# Editing a minibinder against an Smr domain-containing protein

Target, from an uncultured Gammaproteobacteria bacterium: MRYTKSGISGKMMNKMKRGHIDNVSELDLHGYTIKQTCEALSEFIYREQFEQFVRIIHGKGYRSDNKMSVLKTQVVNFLQQHPQVLAFHSCPPKDGGTGAIFALLKQ

Starting binder: QSYTVREPVDGKSAEEVVDDLIEEVKSKEKVLSYKVGSMKNKKNGEDRFLVIFYILPDPEKGKEVYLFVYIIIGDGIAEFSFFRQNIN

Modelled complex:
Amino acid sequence: MRYTKSGISGKMMNKMKRGHIDNVSELDLHGYTIKQTCEALSEFIYREQFEQFVRIIHGKGYRSDNKMSVLKTQVVNFLQQHPQVLAFHSCPPKDGGTGAIFALLKQ
Amino acid sequence: QSYTVREPVDGKSAEEVVDDLIEEVKSKEKVLSYKVGSMKNKKNGEDRFLVIFYILPDPEKGKEVYLFVYIIIGDGIAEFSFFRQNIN
Repeated sequence: MRYTKSGISGKMMNKMKRGHIDNVSELDLHGYTIKQTCEALSEFIYREQFEQFVRIIHGKGYRSDNKMSVLKTQVVNFLQQHPQVLAFHSCPPKDGGTGAIFALLKQ
Repeated sequence: QSYTVREPVDGKSAEEVVDDLIEEVKSKEKVLSYKVGSMKNKKNGEDRFLVIFYILPDPEKGKEVYLFVYIIIGDGIAEFSFFRQNIN
């Protein structure tokens, strides 16, 4: 899973893909409702707005695509629309794999 | 789905700019509640606000929406960034 606005380098995307990011703040949304997710994401990105990267944990999907797909889908849609988010990529396995996302924030 | 508007502050304080935004949104939307966060960018002295509006744009359909407004105030300019998030 990846997304980028124009002007973001492949090198920056590779940093997120490989997890070459130190000391990153994280938000764990596991078990959140859609409403809770929207509020928590907005507040977290606002609070961490001076950080270059953040990590968002939404949990891994089961083979059933409905419940786990809904939370991941909501997170992806929110990050794509957020004016401060420039790019994101699924984490490598050491950082949560497909159950977590690195996001690049606008400085 | 997001957009940005820039306006001069015209002698308003940062608090007045935020209060005017809140009243404008309340005049156009059914606001169920809202919250305000504030902080300052220590590098350049800009005041920054987040206003989260919980709104009901169509009471007959019962579909609630979050409206997020990020506000940056500096050098006599207020910059507003708006986006909406449907919550079903």

All structures and binding effects here come from computation, not measurement.

## Candidate 1: Phe83Leu

Q: Binder Phe83, on strand 5, rests against target Phe78, Gln81, His82 and Pro83. Would ordering Phe83Leu give me a better predicted binder?

A: No, a worse one, so the starting design remains the incumbent. Leucine keeps no stable contact with the target, and binder Tyr70 leaves target Tyr46. This patch seems to need the reach and flat face of a phenyl ring.

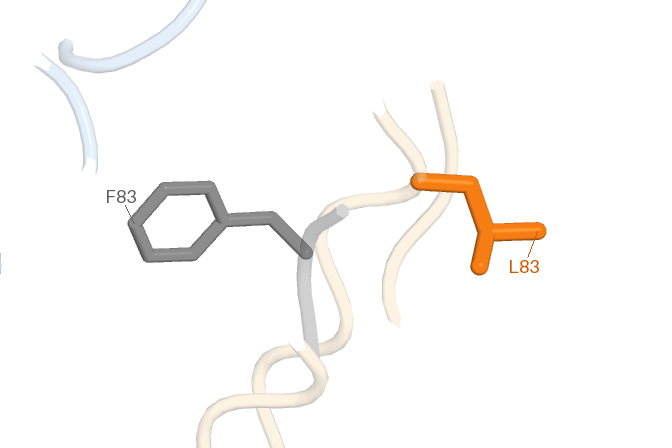
Phe83Leu, with the old side chain gray and the new one orange; target residues, blue in close-ups, are too distant to be drawn here. Here and below, any dashes link polar atoms that lie close in one sampled model; the description keeps to bonds found in a majority of the models.

## Candidate 2: Leu50Gln

Q: Binder Leu50, on strand 3, lies against target Ser42 and Tyr46. What would you expect Leu50Gln to do to binding?

A: Probably strengthen it greatly, and this becomes the incumbent. Glutamine keeps both contacts and adds a hydrogen bond to target Ser42, whose hydroxyl plausibly favors a polar partner in this setting. The backbone of binder Asn86 also bonds to target Gln74.

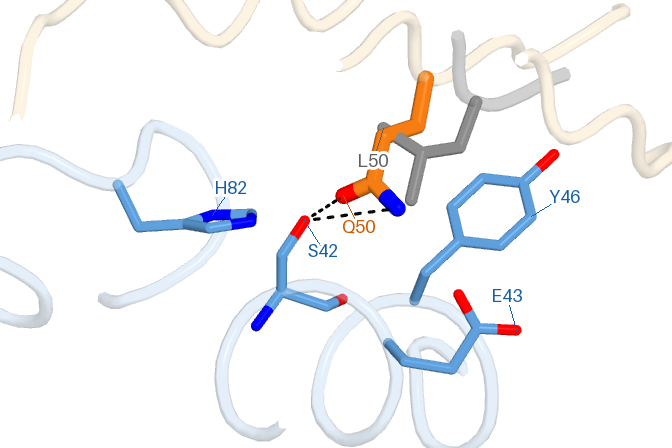
Leu50Gln near target Ser42, Glu43, Tyr46 and His82.

## Candidate 3: Tyr66Lys/Arg84Thr

Q: On strand 4, binder Tyr66 covers target Lys35, Cys38 and Glu39, hydrogen bonding to the last. On strand 5, binder Arg84 grazes target Gln81. What verdict would you give Tyr66Lys/Arg84Thr?

A: Very unfavorable; predicted binding falls sharply and both edits are dropped. Lysine only brushes target Cys38 and Glu39, threonine stays marginal, and binder Gln50 loses target Ser42. Removing the ring is the likelier cause, though neither edit is isolated.

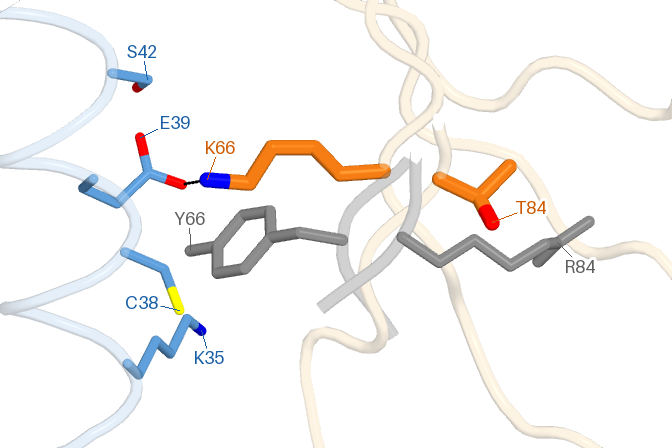
Tyr66Lys/Arg84Thr with target Lys35, Cys38, Glu39 and Ser42.

## Candidate 4: Ile72Phe/Phe83Tyr

Q: Binder Ile72, on strand 4, scarcely reaches target Gln84, while binder Phe83 sits on target Phe78, Gln81, His82 and Pro83. What happens with Ile72Phe/Phe83Tyr?

A: Predicted binding deteriorates, so the incumbent stays. The new Phe72 meets target Pro83 and Gln84, but Tyr83 keeps only target Phe78 and Gln81. Three backbone hydrogen bonds to target Tyr46 also vanish, suggesting that the added bulk shifts the sheet.

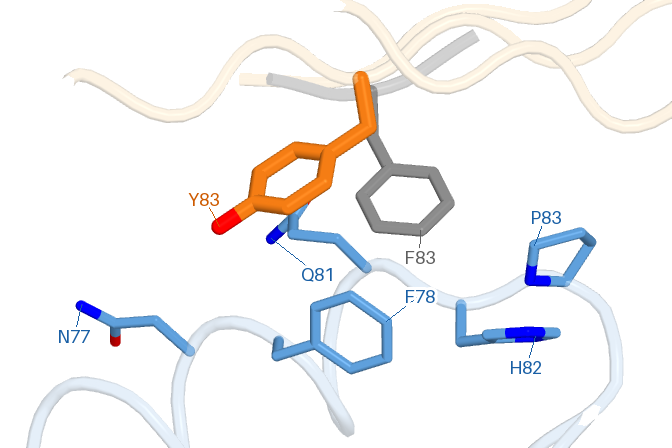
Phe83Tyr beside target Phe78, Gln81, His82 and Pro83.

## Candidate 5: Gln50Leu/Tyr66Leu

Q: Binder Gln50 hydrogen bonds to target Ser42, and binder Tyr66 spans target Lys35, Cys38 and Glu39. In the model, does Gln50Leu/Tyr66Leu tighten or loosen the complex?

A: It loosens it greatly and is discarded. Leu50 still lies on target Ser42 and Tyr46, while Leu66 reaches only target Cys38. Each edit removes a hydrogen bond, so both may contribute, even though binder Tyr54 picks up target Glu39.

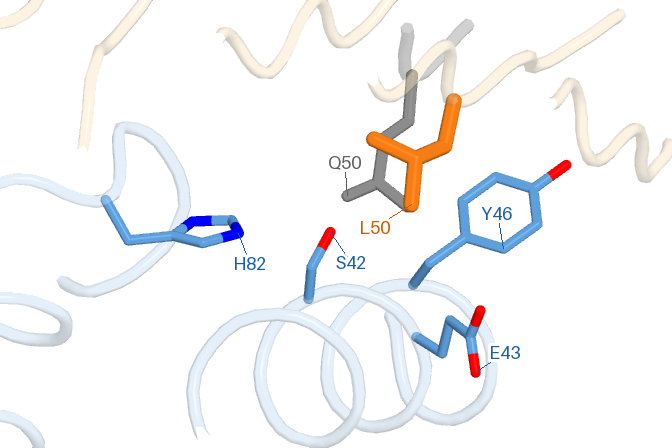
Gln50Leu near target Ser42, Glu43, Tyr46 and His82.

## Candidate 6: Arg48Glu/Phe68Leu

Q: Binder Arg48, on strand 3, hydrogen bonds to target Gln49 and, through backbone, to Tyr46. Binder Phe68, on strand 4, contacts target Cys38, Ser42 and Phe78. Does Arg48Glu/Phe68Leu lose or gain predicted affinity?

A: It loses a great deal and is set aside. The model finds no reliable placement, so no new contacts can be read. The charge reversal, the lost ring or both could be responsible.

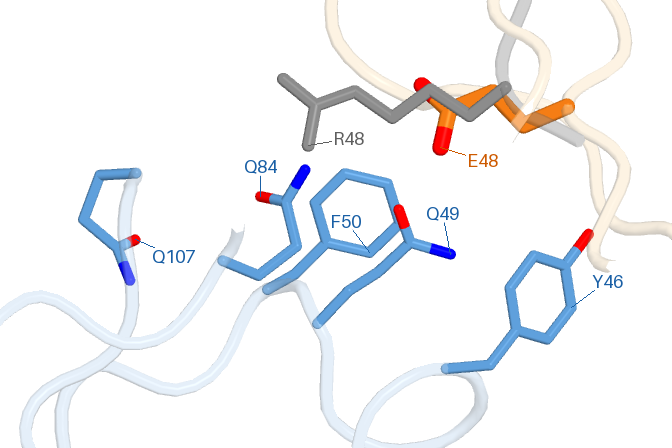
Arg48Glu with target Tyr46, Gln49 and Phe50.

## Candidate 7: Phe49Tyr

Q: Binder Phe49, on strand 3, makes only glancing contact with target Tyr46. Would Phe49Tyr give me a better predicted binder?

A: No, a roughly equivalent one, and the incumbent stands. Tyrosine is just as peripheral, and its hydroxyl apparently finds no partner on the target.

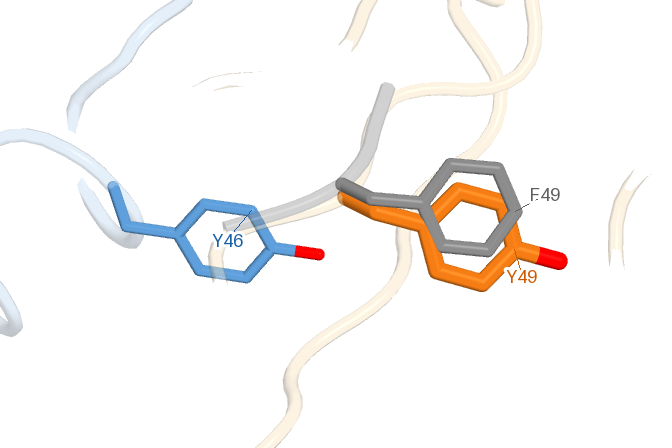
Phe49Tyr near target Tyr46.

## Candidate 8: Lys63Leu

Q: Binder Lys63 sits in a loop, without lasting contact with the target. What would you expect from Lys63Leu?

A: Probably stronger binding, and the edit is carried forward. Leucine has no lasting target contact either, so the contacts do not explain the gain.

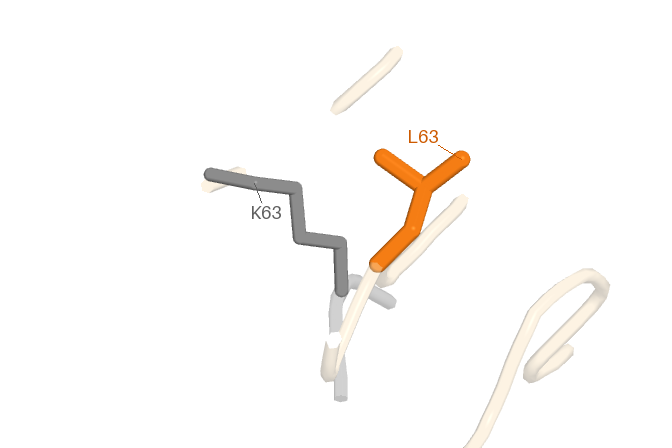
Lys63Leu, with no target residue near enough to draw.

## Candidate 9: Gln50Leu

Q: Binder Gln50 lies against target Ser42 and Tyr46 and hydrogen bonds to the serine. What is the verdict on Gln50Leu alone?

A: Strongly unfavorable; predicted binding drops and glutamine stays. Leucine touches the same pair but cannot make the bond. Backbone bonds from binder Arg84 and Asn86 to target Gln81 and Gln74 also go. With these neighbors, the polar link to the serine appears valuable.

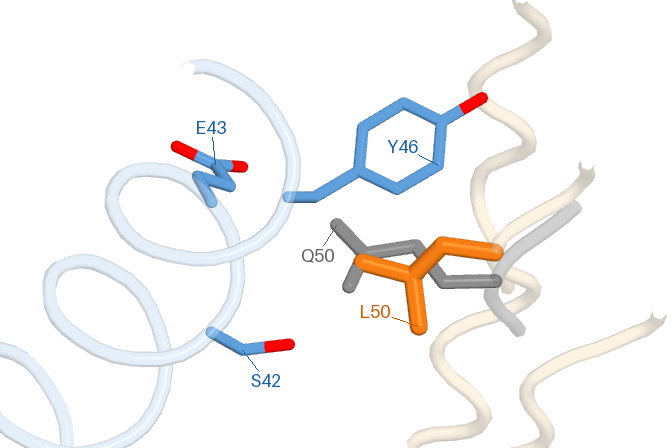
Gln50Leu beside target Ser42, Glu43 and Tyr46.

## Candidate 10: Ile52Val/Gln85Ala

Q: Binder Ile52, on strand 3, skims target Ser42 and Glu43. Binder Gln85, on strand 5, contacts target Cys38 and Phe78 and hydrogen bonds to Gln74. What happens with Ile52Val/Gln85Ala?

A: Binding probably deteriorates, and neither edit is kept. Valine just grazes target Ser42, and alanine hardly reaches target Cys38 and Gln74. Position 85 gives up more and may matter more, but that is untested.

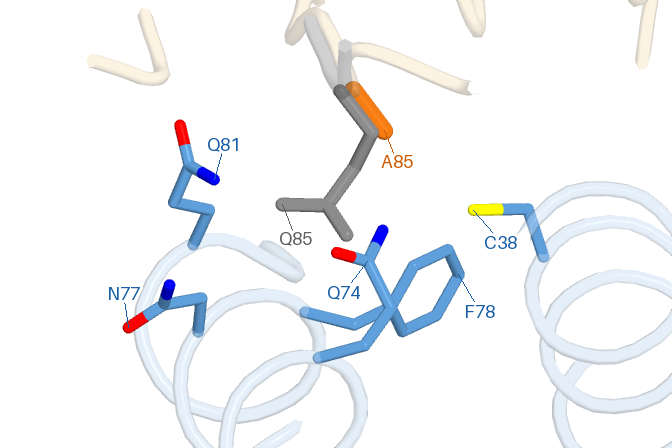
Gln85Ala with target Cys38, Gln74, Phe78 and Gln81.

## Candidate 11: Gln1Gly

Q: Binder Gln1, at the N-terminus, makes a backbone hydrogen bond to target Gln81. Does Gln1Gly tighten or loosen the modelled complex?

A: Neither, appreciably, so the incumbent remains. Glycine only brushes target Gln81, which suggests that this terminal bond is worth little.

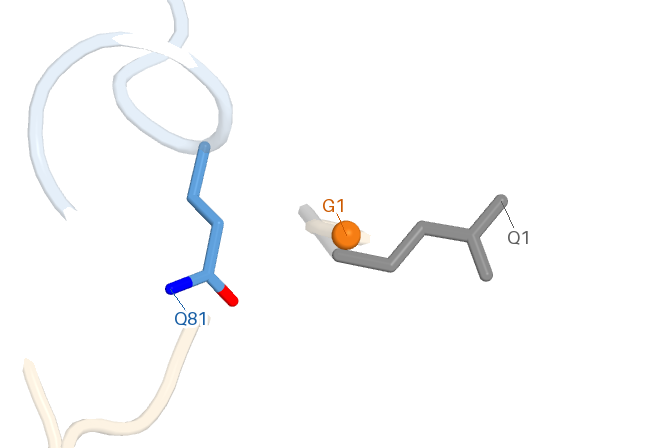
Gln1Gly near target Gln81.

## Candidate 12: Phe83Tyr

Q: Binder Phe83 nestles among target Phe78, Gln81, His82 and Pro83. Does Phe83Tyr by itself lose or gain predicted affinity?

A: It loses heavily and is dropped. Tyrosine again gives up target His82 and Pro83, and backbone bonds to target Tyr46 and Gln81 disappear. The site seems to lack room for the hydroxyl, or a partner to offset burying it.

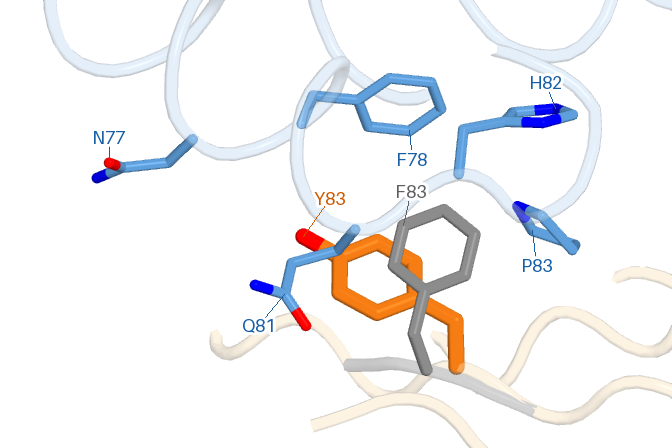
Phe83Tyr among target Phe78, Gln81, His82 and Pro83.

## Candidate 13: Arg48Ile/Arg84Tyr

Q: Binder Arg48 bonds to target Tyr46 and Gln49, and binder Arg84 has a backbone bond to target Gln81. Would Arg48Ile/Arg84Tyr give me a better predicted binder?

A: No, a far worse one, and both arginines stay. No trustworthy complex emerges. Isoleucine cannot offer a side-chain hydrogen bond to target Gln49, but the blame cannot be divided between the edits.

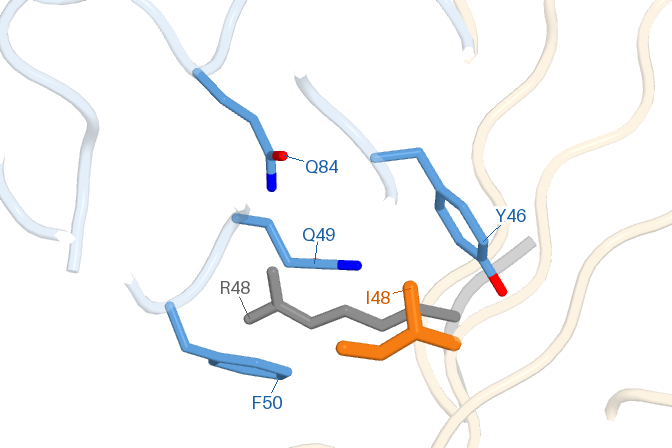
Arg48Ile with target Tyr46, Gln49, Phe50 and Gln84.

## Candidate 14: Phe83Ile

Q: The ring of binder Phe83 touches target Phe78, Gln81, His82 and Pro83. What would you expect Phe83Ile to do?

A: Probably weaken binding greatly, so the incumbent holds. Isoleucine reaches target Gln81 and His82 but misses Phe78 and Pro83. As with leucine, being hydrophobic seems insufficient without the ring's shape.

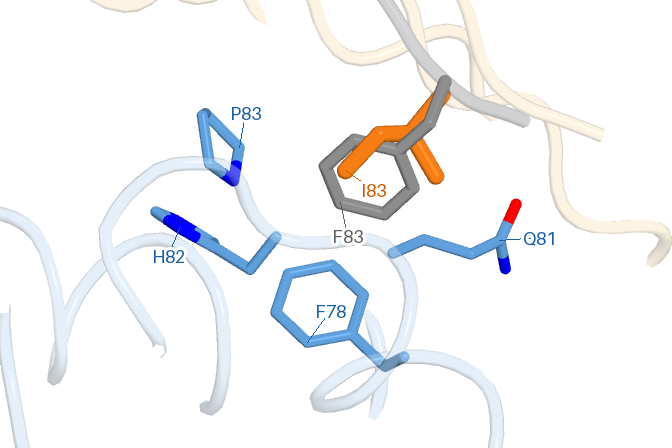
Phe83Ile beside target Phe78, Gln81, His82 and Pro83.

## Candidate 15: Ile52Tyr/Tyr70Val

Q: Binder Ile52 lightly touches target Ser42 and Glu43, and binder Tyr70, on strand 4, leans on target Pro83. What verdict would you give Ile52Tyr/Tyr70Val?

A: Favorable; predicted binding goes up and both edits join the incumbent. Tyr52 lies across target Glu39, Ser42 and Glu43, hydrogen bonding to Glu43. Val70 contacts target His82 and Pro83, and binder Tyr66 gains a bond to target Lys35. The tyrosine plausibly fills space that isoleucine left open, although valine may share the credit.

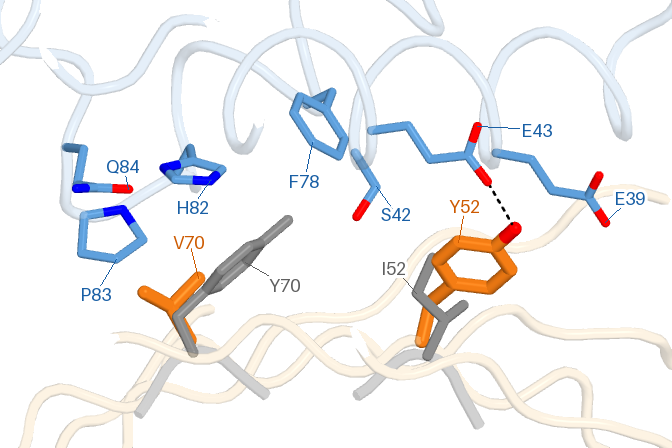
Ile52Tyr/Tyr70Val with target Glu39, Ser42, Glu43, His82 and Pro83.

## Candidate 16: Gly37Arg/Gln50Leu

Q: Binder Gly37, on strand 2, hardly meets target Tyr46. Binder Gln50 rests on that tyrosine and hydrogen bonds to target Ser42. What happens with Gly37Arg/Gln50Leu?

A: Predicted binding improves, and this is the new incumbent. Arg37 lies along target Glu43 and Tyr46, makes a backbone bond to Tyr46 and takes over the Glu43 salt bridge from binder Lys35. Leu50 contacts target Ser42 and Tyr46, while binder Tyr52 withdraws from target Glu39 and Ser42. Leucine was costly earlier, so either arginine outweighs that cost or the changed neighbors now suit leucine.

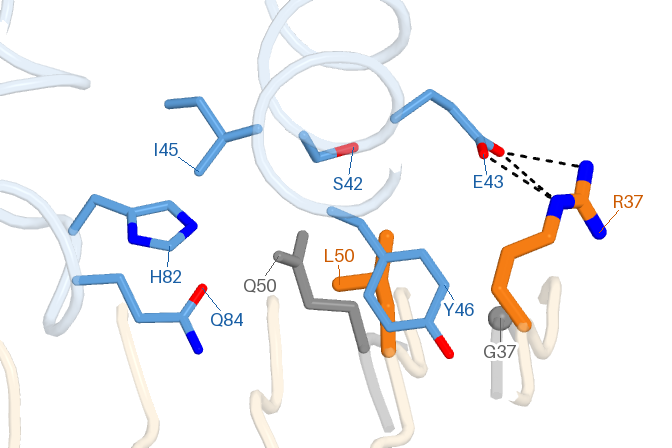
Gly37Arg/Gln50Leu near target Ser42, Glu43 and Tyr46.

## Candidate 17: Gln1Met/Phe83Tyr

Q: Binder Gln1 now only grazes target Gln81, while binder Phe83 still contacts target Phe78, Gln81, His82 and Pro83. Does Gln1Met/Phe83Tyr tighten or loosen the modelled complex?

A: It loosens it severely and is not kept. The model cannot place the binder with confidence. Tyr83 is the likelier cause, since it did harm alone and position 1 tolerated glycine.

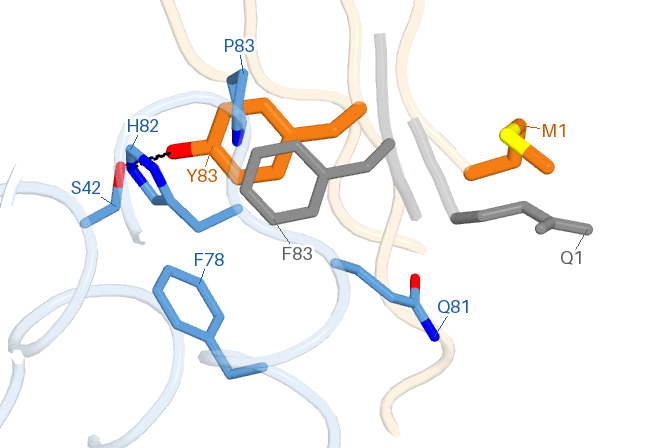
Gln1Met/Phe83Tyr with target Phe78, Gln81, His82 and Pro83.

## Candidate 18: Phe68Leu

Q: Binder Phe68 bridges target Cys38, Ser42 and Phe78. Could you tell me whether Phe68Leu alone loses or gains predicted affinity?

A: It loses a great deal, so phenylalanine stays. Leucine abandons all three for target His82, and binder Arg37 and Tyr66 lose their hydrogen bonds to target Tyr46 and Lys35. The larger ring probably fills a space between these helical residues that leucine cannot span.

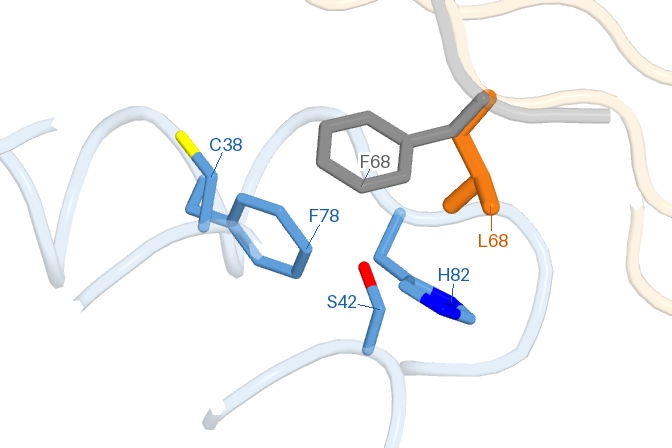
Phe68Leu among target Cys38, Ser42, Phe78 and His82.

## Candidate 19: Tyr52Gly

Q: Binder Tyr52 rests on target Glu43 and hydrogen bonds to it. Would Tyr52Gly give me a better predicted binder?

A: No, a much worse one, with no dependable docking arrangement, and the incumbent stays. Glycine removes both ring and hydroxyl, and its flexibility may also unsettle the strand.

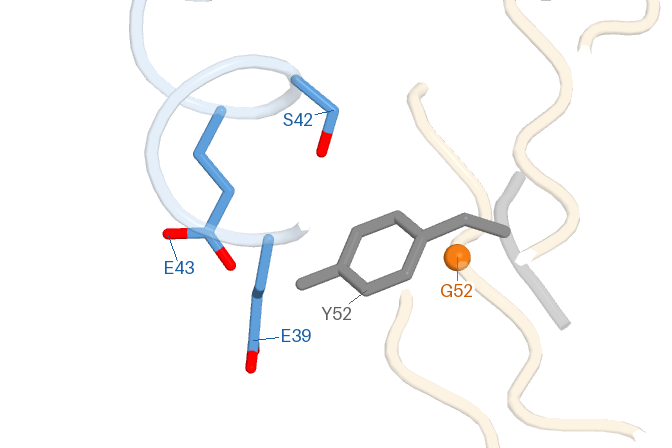
Tyr52Gly with target Glu39, Ser42 and Glu43.

## The best design

Candidate 16 is the best overall: QSYTVREPVDGKSAEEVVDDLIEEVKSKEKVLSYKVRSMKNKKNGEDRFLVYFYILPDPEKGLEVYLFVVIIIGDGIAEFSFFRQNIN

It carries Gly37Arg/Ile52Tyr/Lys63Leu/Tyr70Val, with position 50 back at its original leucine. It is predicted to bind far better than the starting design, and its interface is modelled with confidence.

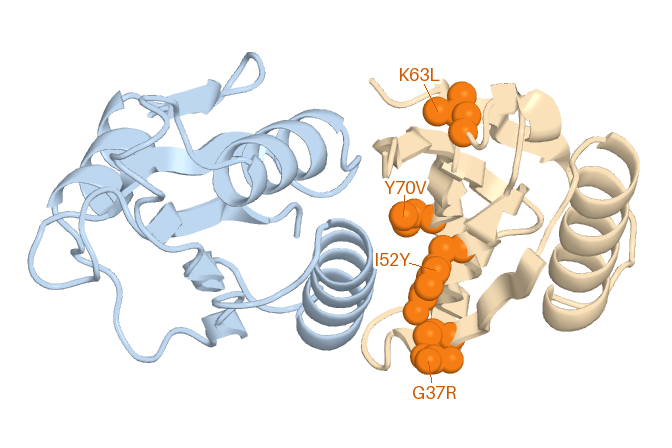
The final complex, with the target pale blue, the binder pale orange and side chains that differ from the start as orange spheres.

## What this target wants

The predictions favor a sheet that presents aromatic side chains to the target's helices. Binder Phe68 covers target Cys38, Ser42 and Phe78, and binder Phe83 fits against target Phe78, Gln81, His82 and Pro83. Avoid leucine at either position, and isoleucine or tyrosine at 83.

Around target Glu39 and Glu43, they favor hydrogen bond donors with enough bulk to make broad contact: binder Tyr66, Tyr52 and Arg37. Avoid glycine at 52. Binder Arg48, which bonds to target Gln49, and Gln85, which bonds to target Gln74, are worth keeping along with Tyr66, although these three were only replaced in paired edits. Preserve the backbone bonds from binder positions 37 to 39 and 48 to target Tyr46.

Binder position 50 may depend on context: glutamine is strongly favored in the earlier designs, while leucine serves alongside Arg37, Tyr52 and Val70. Leu63 is favored for reasons the contacts leave open, and the single edits at positions 1 and 49 make little predicted difference.